# Editing a minibinder against a Larkinella Uma2 family endonuclease

Target sequence: METPTISQYELERGKPMPSKNHAIIQSRLIIAFAKLTGDRFTILSEISVDLPTGGVVPDIALYPPTSYEAFNDEVEMTTPPLCAIEIISPSQNNQQFIKKAENYFKAGTRSCWVVDPVFRQIHVFDSPEQYQTFQAGREDTLIDRVMDIRLSLQEIFK

Starting binder: GFEKTKELYKEVLELEEEGDLEGAYEVAIELIEELMSKVDKDDDIYKAAKFRKKNLIDSYENGLLTFDMIESAVKEVMGWVKELENQ

Computed backbone of the complex, before any changes:
């Protein structure tokens, strides 16, 4: 059975609605970042970002510290995140994420994570073609040296 | 065309149904390589296929490979085949 229909959400956001596993992993990553990075970054989820190569909506974005301002809001970020985190959903393929990583780095992003729930892997890119893969079951600790983050894979994929 | 690619895909499915993990893995790698042979090395599909091939090999060599990983990878390849057939 084919399901060629693209939802209104997907048309507007450029990505599918999150599955259960996607949402679980996204929540766990946000909690981990909050515990591990303190005030070093502002953690944004589902924020629209206007890159020179077109609009994107990373699952999680780490920005330099910024404040909530009731009378000075931004519908879209006009600067790239320091780190963009993309979580693969069942209907997506990795071609999209490799291209997204290239676009993030072209715009000035310093680190990009591609999270694969099926492989229980996180690929940490520090350039469009340089990355390190961390896999649950092989190691427990992910290290992003650019962002100075050490993260437990067991806490993410449990 | 993609006749050989489609035959390799069917073979992976048969080996998965038989519970033959190593066999399914070996044919899945051949399937990915077959797709890569039909695409320019600078194409985004080639890069993505190479990336997935490495992920499967690493998982197999580390004793972590599962049928779900194989199925995810081969479905991804067949999605690319459909894309290439419709250009």
């Amino acid at each position: 059975m084919e399901t060629p229909t693209i939802s209104q959400y997907e048309l507007e956001r450029g990505k599918p609605m999150p599955s259960k596993n996607h949402a679980i992993i996204q929540s766990r990553l946000i909690i981990a970042f909050a515990k591990l990075t303190g005030d070093r970054f502002t953690i944004l989820s589902e924020i629209s970002v206007d890159l020179p190569t077109g609009g994107v909506v990373p699952d999680i974005a780490l920005y330099p510290p910024t404040s909530y301002e009731a009378f000075n809001d931004e519908v879209e970020m006009t600067t790239p995140p320091l780190c963009a985190i993309e979580i693969i959903s069942p209907s997506q393929n990795n071609q999209q994420f490799i291209k997204k990583a290239e676009n993030y780095f072209k715009a000035g992003t310093r680190s990009c994570w591609v999270v694969d729930p099926v492989f229980r892997q996180i690929h940490v890119f520090d350039s469009p073609e340089q990355y390190q893969t961390f896999q649950a079951g092989r190691e427990d600790t992910l290290i992003d040296r650019v962002m100075d983050i050490r993260l437990s894979l067991q806490e993410i994929f449990k | 065309g993609f006749e050989k690619t489609k035959e390799l895909y069917k073979e992976v499915l048969e080996l998965e149904e038989e519970g033959d993990l190593e066999g399914a893995y070996e044919v899945a790698i051949e399937l990915i390589e077959e797709l890569m042979s039909k695409v320019d090395k600078d194409d985004d599909i080639y890069k993505a296929a190479k990336f997935r091939k490495k992920n499967l090999i690493d998982s197999y060599e580390n004793g972590l490979l599962t049928f779900d990983m194989i199925e995810s990878a081969v479905k991804e390849v067949m999605g690319w085949v459909k894309e290439l057939e419709n250009q």

All structures and binding effects here are model predictions, and experiments might show otherwise.

## F51L/L64Q/D68E

Problem: Characterise the effect of F51L/L64Q/D68E on binding.

Solution: Predicted binding suffers badly. On binder helix 3, the smaller L51 keeps target H123 and Y131 but loses N94 and I98. Loop residue Q64 gains hydrogen bonds but gives up packing on target R138, while position 68 barely participates either way. Lost packing may outweigh the new bonds.

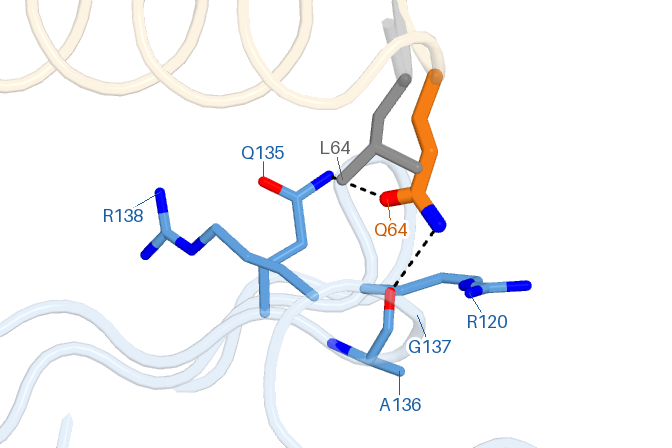
L64Q near target Q135, A136 and R138, with the old side chain gray, the new one orange and target residues blue. These views use one predicted model apiece and draw its polar contacts as dashes; the discussion ignores those that don't recur across predictions.

## R52F/E76H

Problem: What happens to affinity when R52F/E76H is introduced?

Solution: Predicted affinity rises sharply. Position 52 on helix 3 trades a salt bridge with target D116 and contact with F119 for packing on I88 and F97, greasy partners that plausibly suit an aromatic ring. On helix 4, H76 hydrogen-bonds to target N94, as the glutamate did. Neither replacement can take sole credit, and both enter the running best.

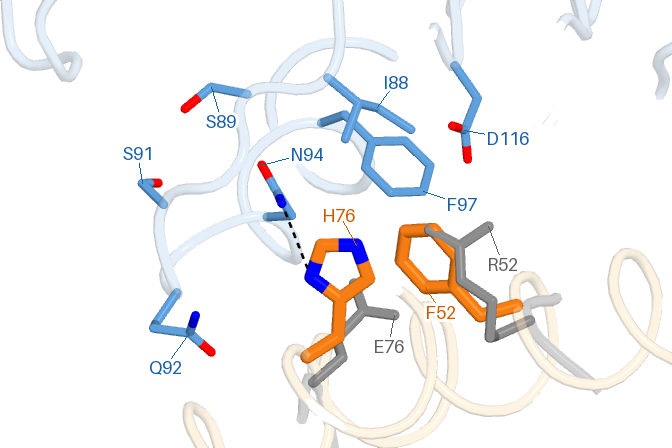
E76H and R52F with target I88, N94, F97 and D116.

## D44Y/W80L

Problem: Rate D44Y/W80L as positive, negative or null for affinity.

Solution: Negative, the prediction says. Y44 on helix 3 shifts from target Q95 and I98 to Q96 and K99. Leucine on helix 4 cannot supply W80's hydrogen bond to Q95, and binder I45 and A48 also leave that residue. Loosening around Q95 may be the cost.

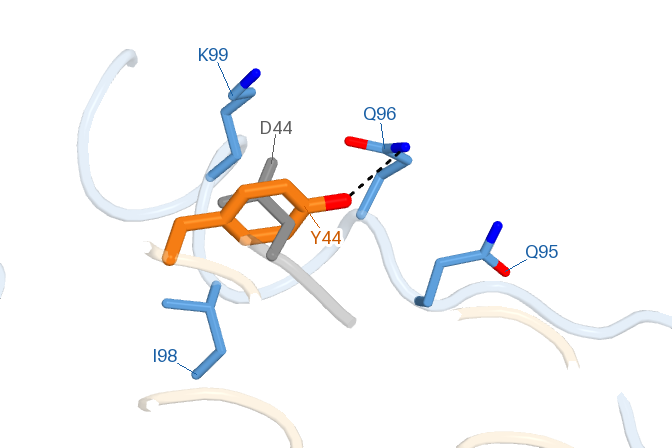
D44Y with target Q95, Q96, I98 and K99.

## K54Y/S72P

Problem: How is binding affected by K54Y/S72P?

Solution: Very negatively in the model, which finds no reliable placement. Previously, K54 grazed target Y131 and S72 rested on V118. Proline could disrupt helix 4, though the tyrosine may also contribute.

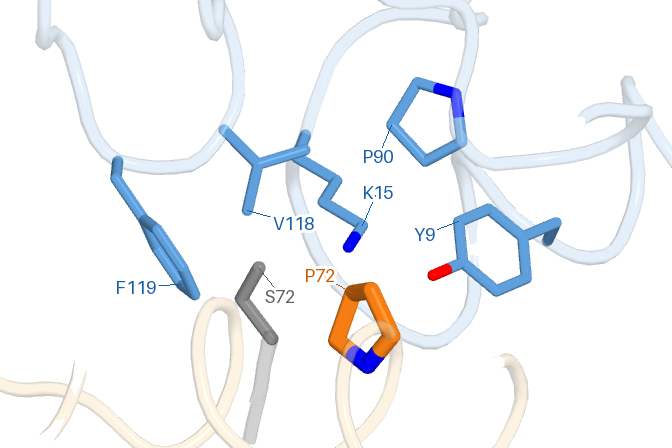
S72P with target P90, V118 and F119.

## K54F/E83D

Problem: Does K54F/E83D undermine what the running best does well?

Solution: Yes, severely, as modelled. F54 finds no lasting partner. The shorter D83 on helix 4 hydrogen-bonds to target N94 instead of Q95, and binder D44 and I45 lose Q95 too, again suggesting that this site matters.

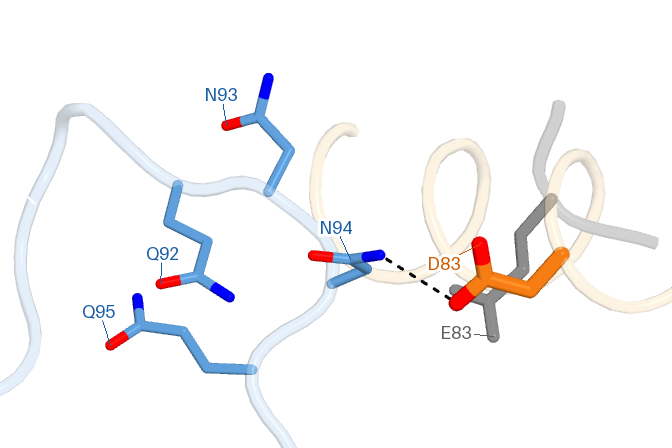
E83D with target N94 and Q95.

## D44S/E83I

Problem: Characterise the effect of D44S/E83I on binding.

Solution: Predicted binding is essentially unaltered. S44 keeps target Q95, swaps I98 for K99 and removes a negative charge near E102. I83 exchanges the hydrogen bond to Q95 for packing on Q92, so that bond appears dispensable here.

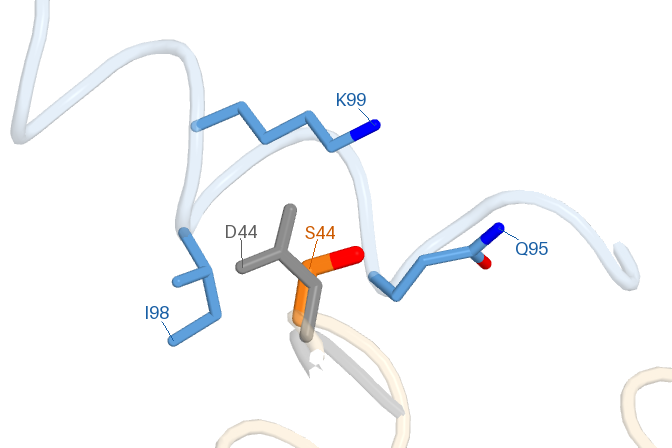
D44S with target Q95, I98 and K99.

## F51G/N55L

Problem: What happens to affinity with F51G/N55L?

Solution: Predicted affinity falls steeply, and the binder's position becomes uncertain. Glycine removes the ring that lay against target F97, H123 and Y131, and may weaken helix 3. Leucine cannot reproduce N55's hydrogen bond to target H123. Either could be responsible.

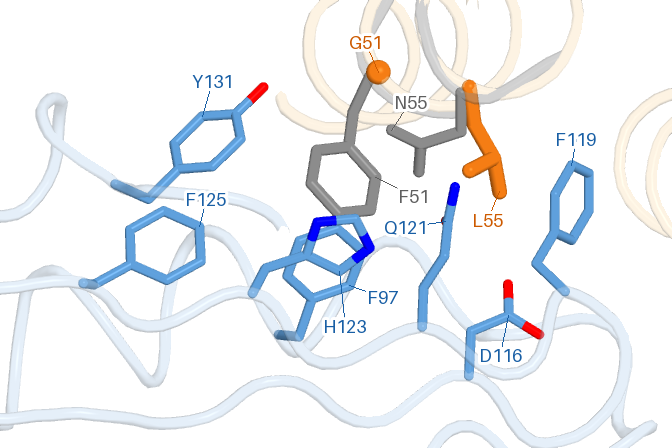
F51G/N55L laid onto the earlier design's pose, with target F97, Q121, H123 and Y131.

## I45T/F51L

Problem: Is I45T/F51L positive, negative or null for affinity?

Solution: Strongly negative, by prediction. T45 on helix 3 loses target Q95, as do binder D44 and A48. L51 keeps the phenylalanine's partners, but perhaps fits that aromatic patch less well.

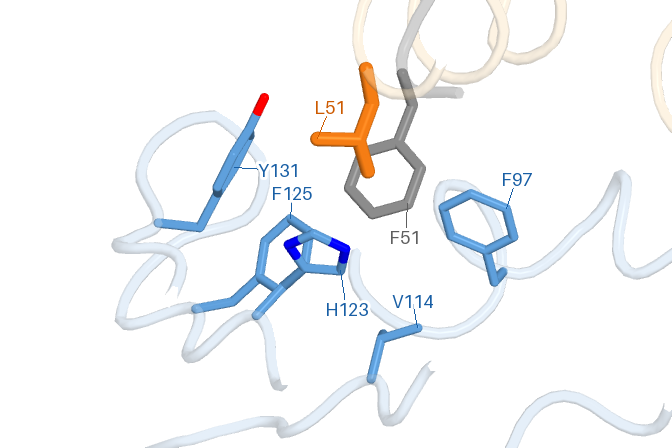
F51L with target F97, H123 and Y131.

## D44Y/D68K/H76S

Problem: How does binding respond to D44Y/D68K/H76S?

Solution: It hardly changes in the model. Y44 packs along target Q95, I98, K99 and E102, turning a like-charge pairing with E102 into a hydrogen bond. S76 keeps a hydrogen bond to target N94 but loses packing there, and K68 remains peripheral. Gains and losses may cancel.

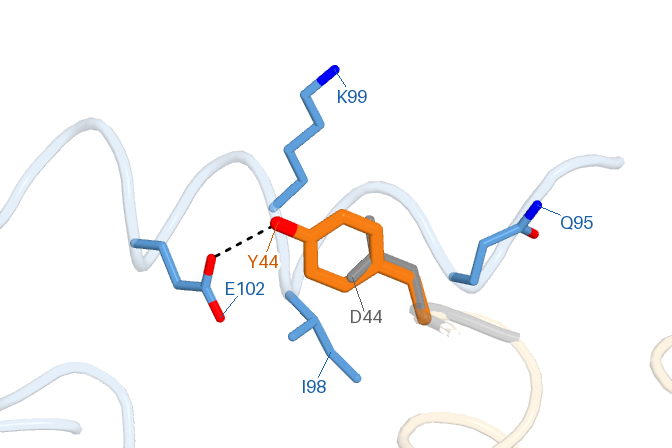
D44Y with target Q95, I98, K99 and E102.

## N62D/K75R/G79I

Problem: Does N62D/K75R/G79I undermine the running best?

Solution: Yes, predicted binding weakens. All three positions previously only brushed the target. D62 on helix 3 now forms a salt bridge with target R138. On helix 4, R75 stays marginal while I79 presses on the target's S91–N93 loop. That bulk may shift the binder, since D44 loses target Q95 and I98.

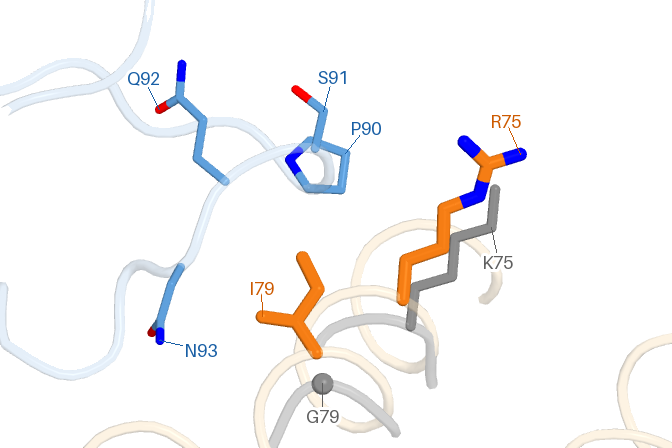
G79I and K75R with target P90, S91, Q92 and N93.

## N55T/L64I/M69E

Problem: Characterise the effect of N55T/L64I/M69E on binding.

Solution: Predicted binding suffers heavily, with no dependable arrangement. E69 on helix 4 puts a charge where methionine packed on target F119, probably a poor match. Branching near the backbone might also disturb position 55's fit against target F119 and Q121, or position 64's against Q135, G137 and R138.

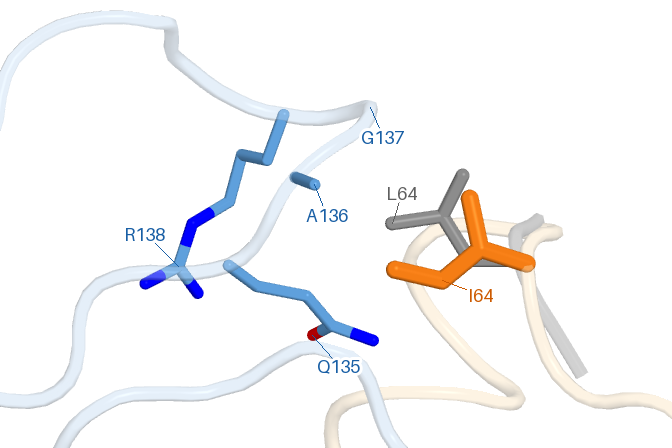
L64I laid onto the earlier design's pose, with target Q135, G137 and R138.

## D44Y/N55S/N62A

Problem: What happens to affinity when D44Y/N55S/N62A is introduced?

Solution: Predicted affinity rises. Y44 again lies along the target helix and hydrogen-bonds to E102, where aspartate was probably repelled. S55 stays on target F119 and moves its hydrogen bond from H123 to Q121, while A62 settles against R138. Smaller side chains may let helix 3 sit closer. Earlier Y44 variants brought no gain, so credit belongs to the combination, which becomes the running best.

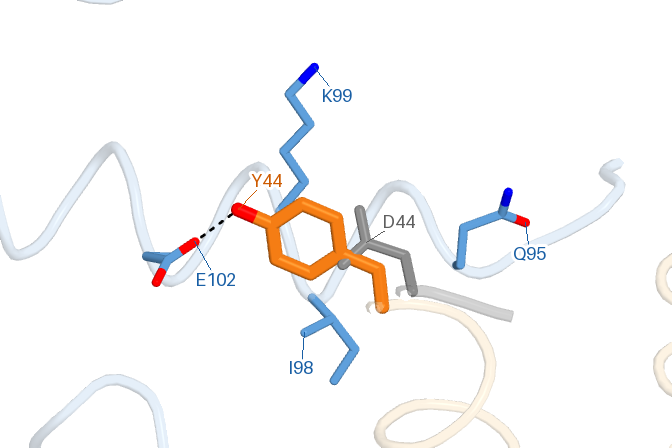
D44Y beside target Q95, I98, K99 and E102.

## L56N/D58W/E71W

Problem: Rate L56N/D58W/E71W for affinity: positive, negative or null?

Solution: Very negative, as computed. On helix 3, W58 turns glancing contacts into packing on target T133, Q135 and R138, and adds hydrogen bonds. Position 71 stays uninvolved. N56 still meets target F119, but a polar amide probably suits that ring less than leucine does. The contacts alone do not explain so large a drop.

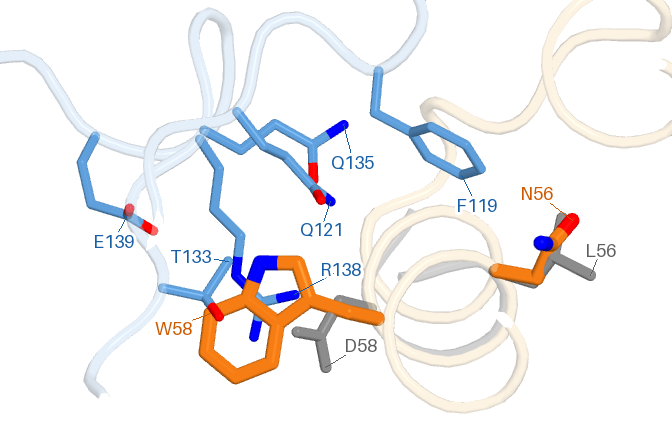
D58W and L56N with target F119, T133, Q135 and R138.

## E71Q/K75M

Problem: How is binding affected by E71Q/K75M?

Solution: It isn't, really, in the prediction. Neither helix 4 position had a steady partner, and afterwards M75 merely skims target Q92, which likely explains the tolerance.

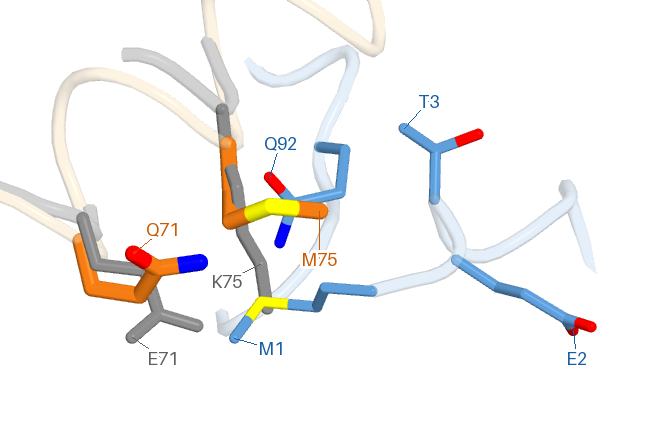
K75M and E71Q with target M1, E2, T3 and Q92.

## S55T/D58A/L64Q

Problem: Does S55T/D58A/L64Q undermine the running best?

Solution: Yes, predicted binding drops greatly. T55 still engages target F119 and Q121, and A58 rests on Q135. Q64 trades leucine's packing for hydrogen bonds to target R120, Q135 and A136. Meanwhile, binder F51 and F52 both leave target F97, so the new bonds may come at the expense of aromatic packing.

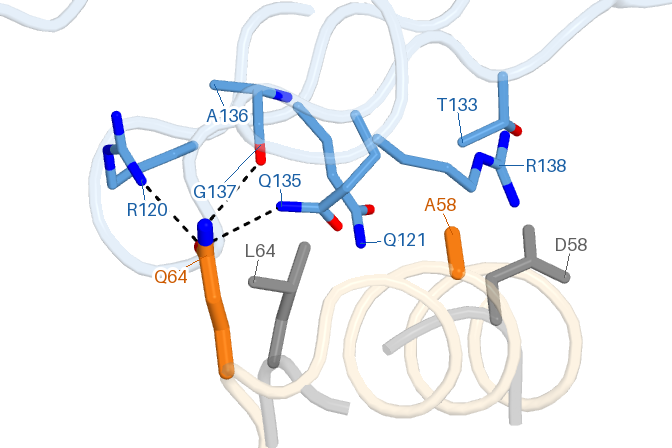
L64Q and D58A with target R120, Q135, A136 and R138.

## F51S/M69W

Problem: Characterise the effect of F51S/M69W on binding.

Solution: Predicted binding suffers greatly, and no trustworthy pose emerges. Serine likely leaves a gap against target F97, H123 and Y131, while tryptophan may crowd the space methionine filled beside F119.

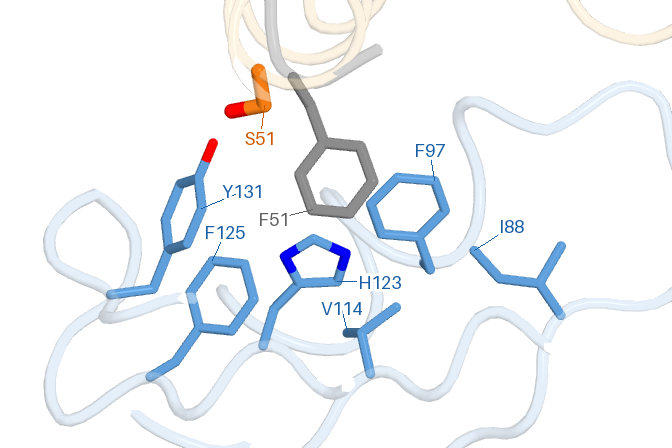
F51S laid onto the earlier design's pose, with target F97, H123 and Y131.

## What this target wants

The overall best carries D44Y/R52F/N55S/N62A/E76H. Its modelled interface is confident, and its predicted binding is far better than the starting binder's.

Final binder: GFEKTKELYKEVLELEEEGDLEGAYEVAIELIEELMSKVDKDDYIYKAAKFFKKSLIDSYEAGLLTFDMIESAVKHVMGWVKELENQ

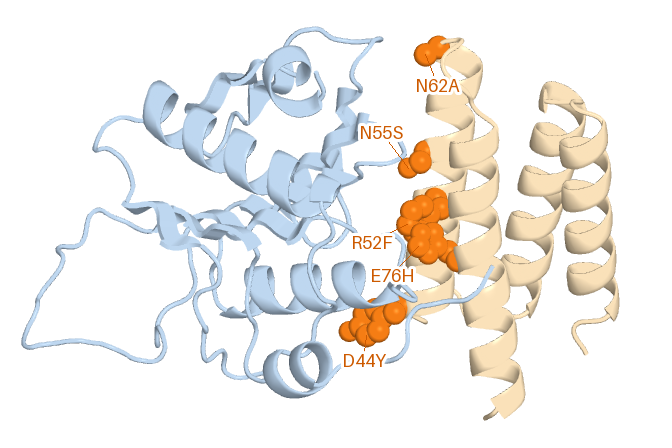
The final complex, with the target pale blue, the binder pale orange and side chains that differ from the start as orange spheres.

The predictions favor an aromatic centre on helix 3, with F51 against target F97, H123 and Y131, and F52 against I88 and F97. They favor nonpolar L56 and M69 on target F119, a small polar S55 beside Q121, and L64 with a compact A62 by R138. Along the target helix, the favored design lays Y44 beside E102 and gathers I45, A48 and W80 around Q95, with H76 on neighbouring N94. Binder positions 68, 71 and 75 look more permissive.

The predictions disfavor shrinking F51, replacing L64, putting polar or charged groups at 56 or 69, placing aromatics at 54 and introducing proline into helix 4. Each was tried alongside other replacements, so individual blame remains an inference. Across these variants, extra hydrogen bonds or salt bridges do not rescue predicted binding when established packing is lost.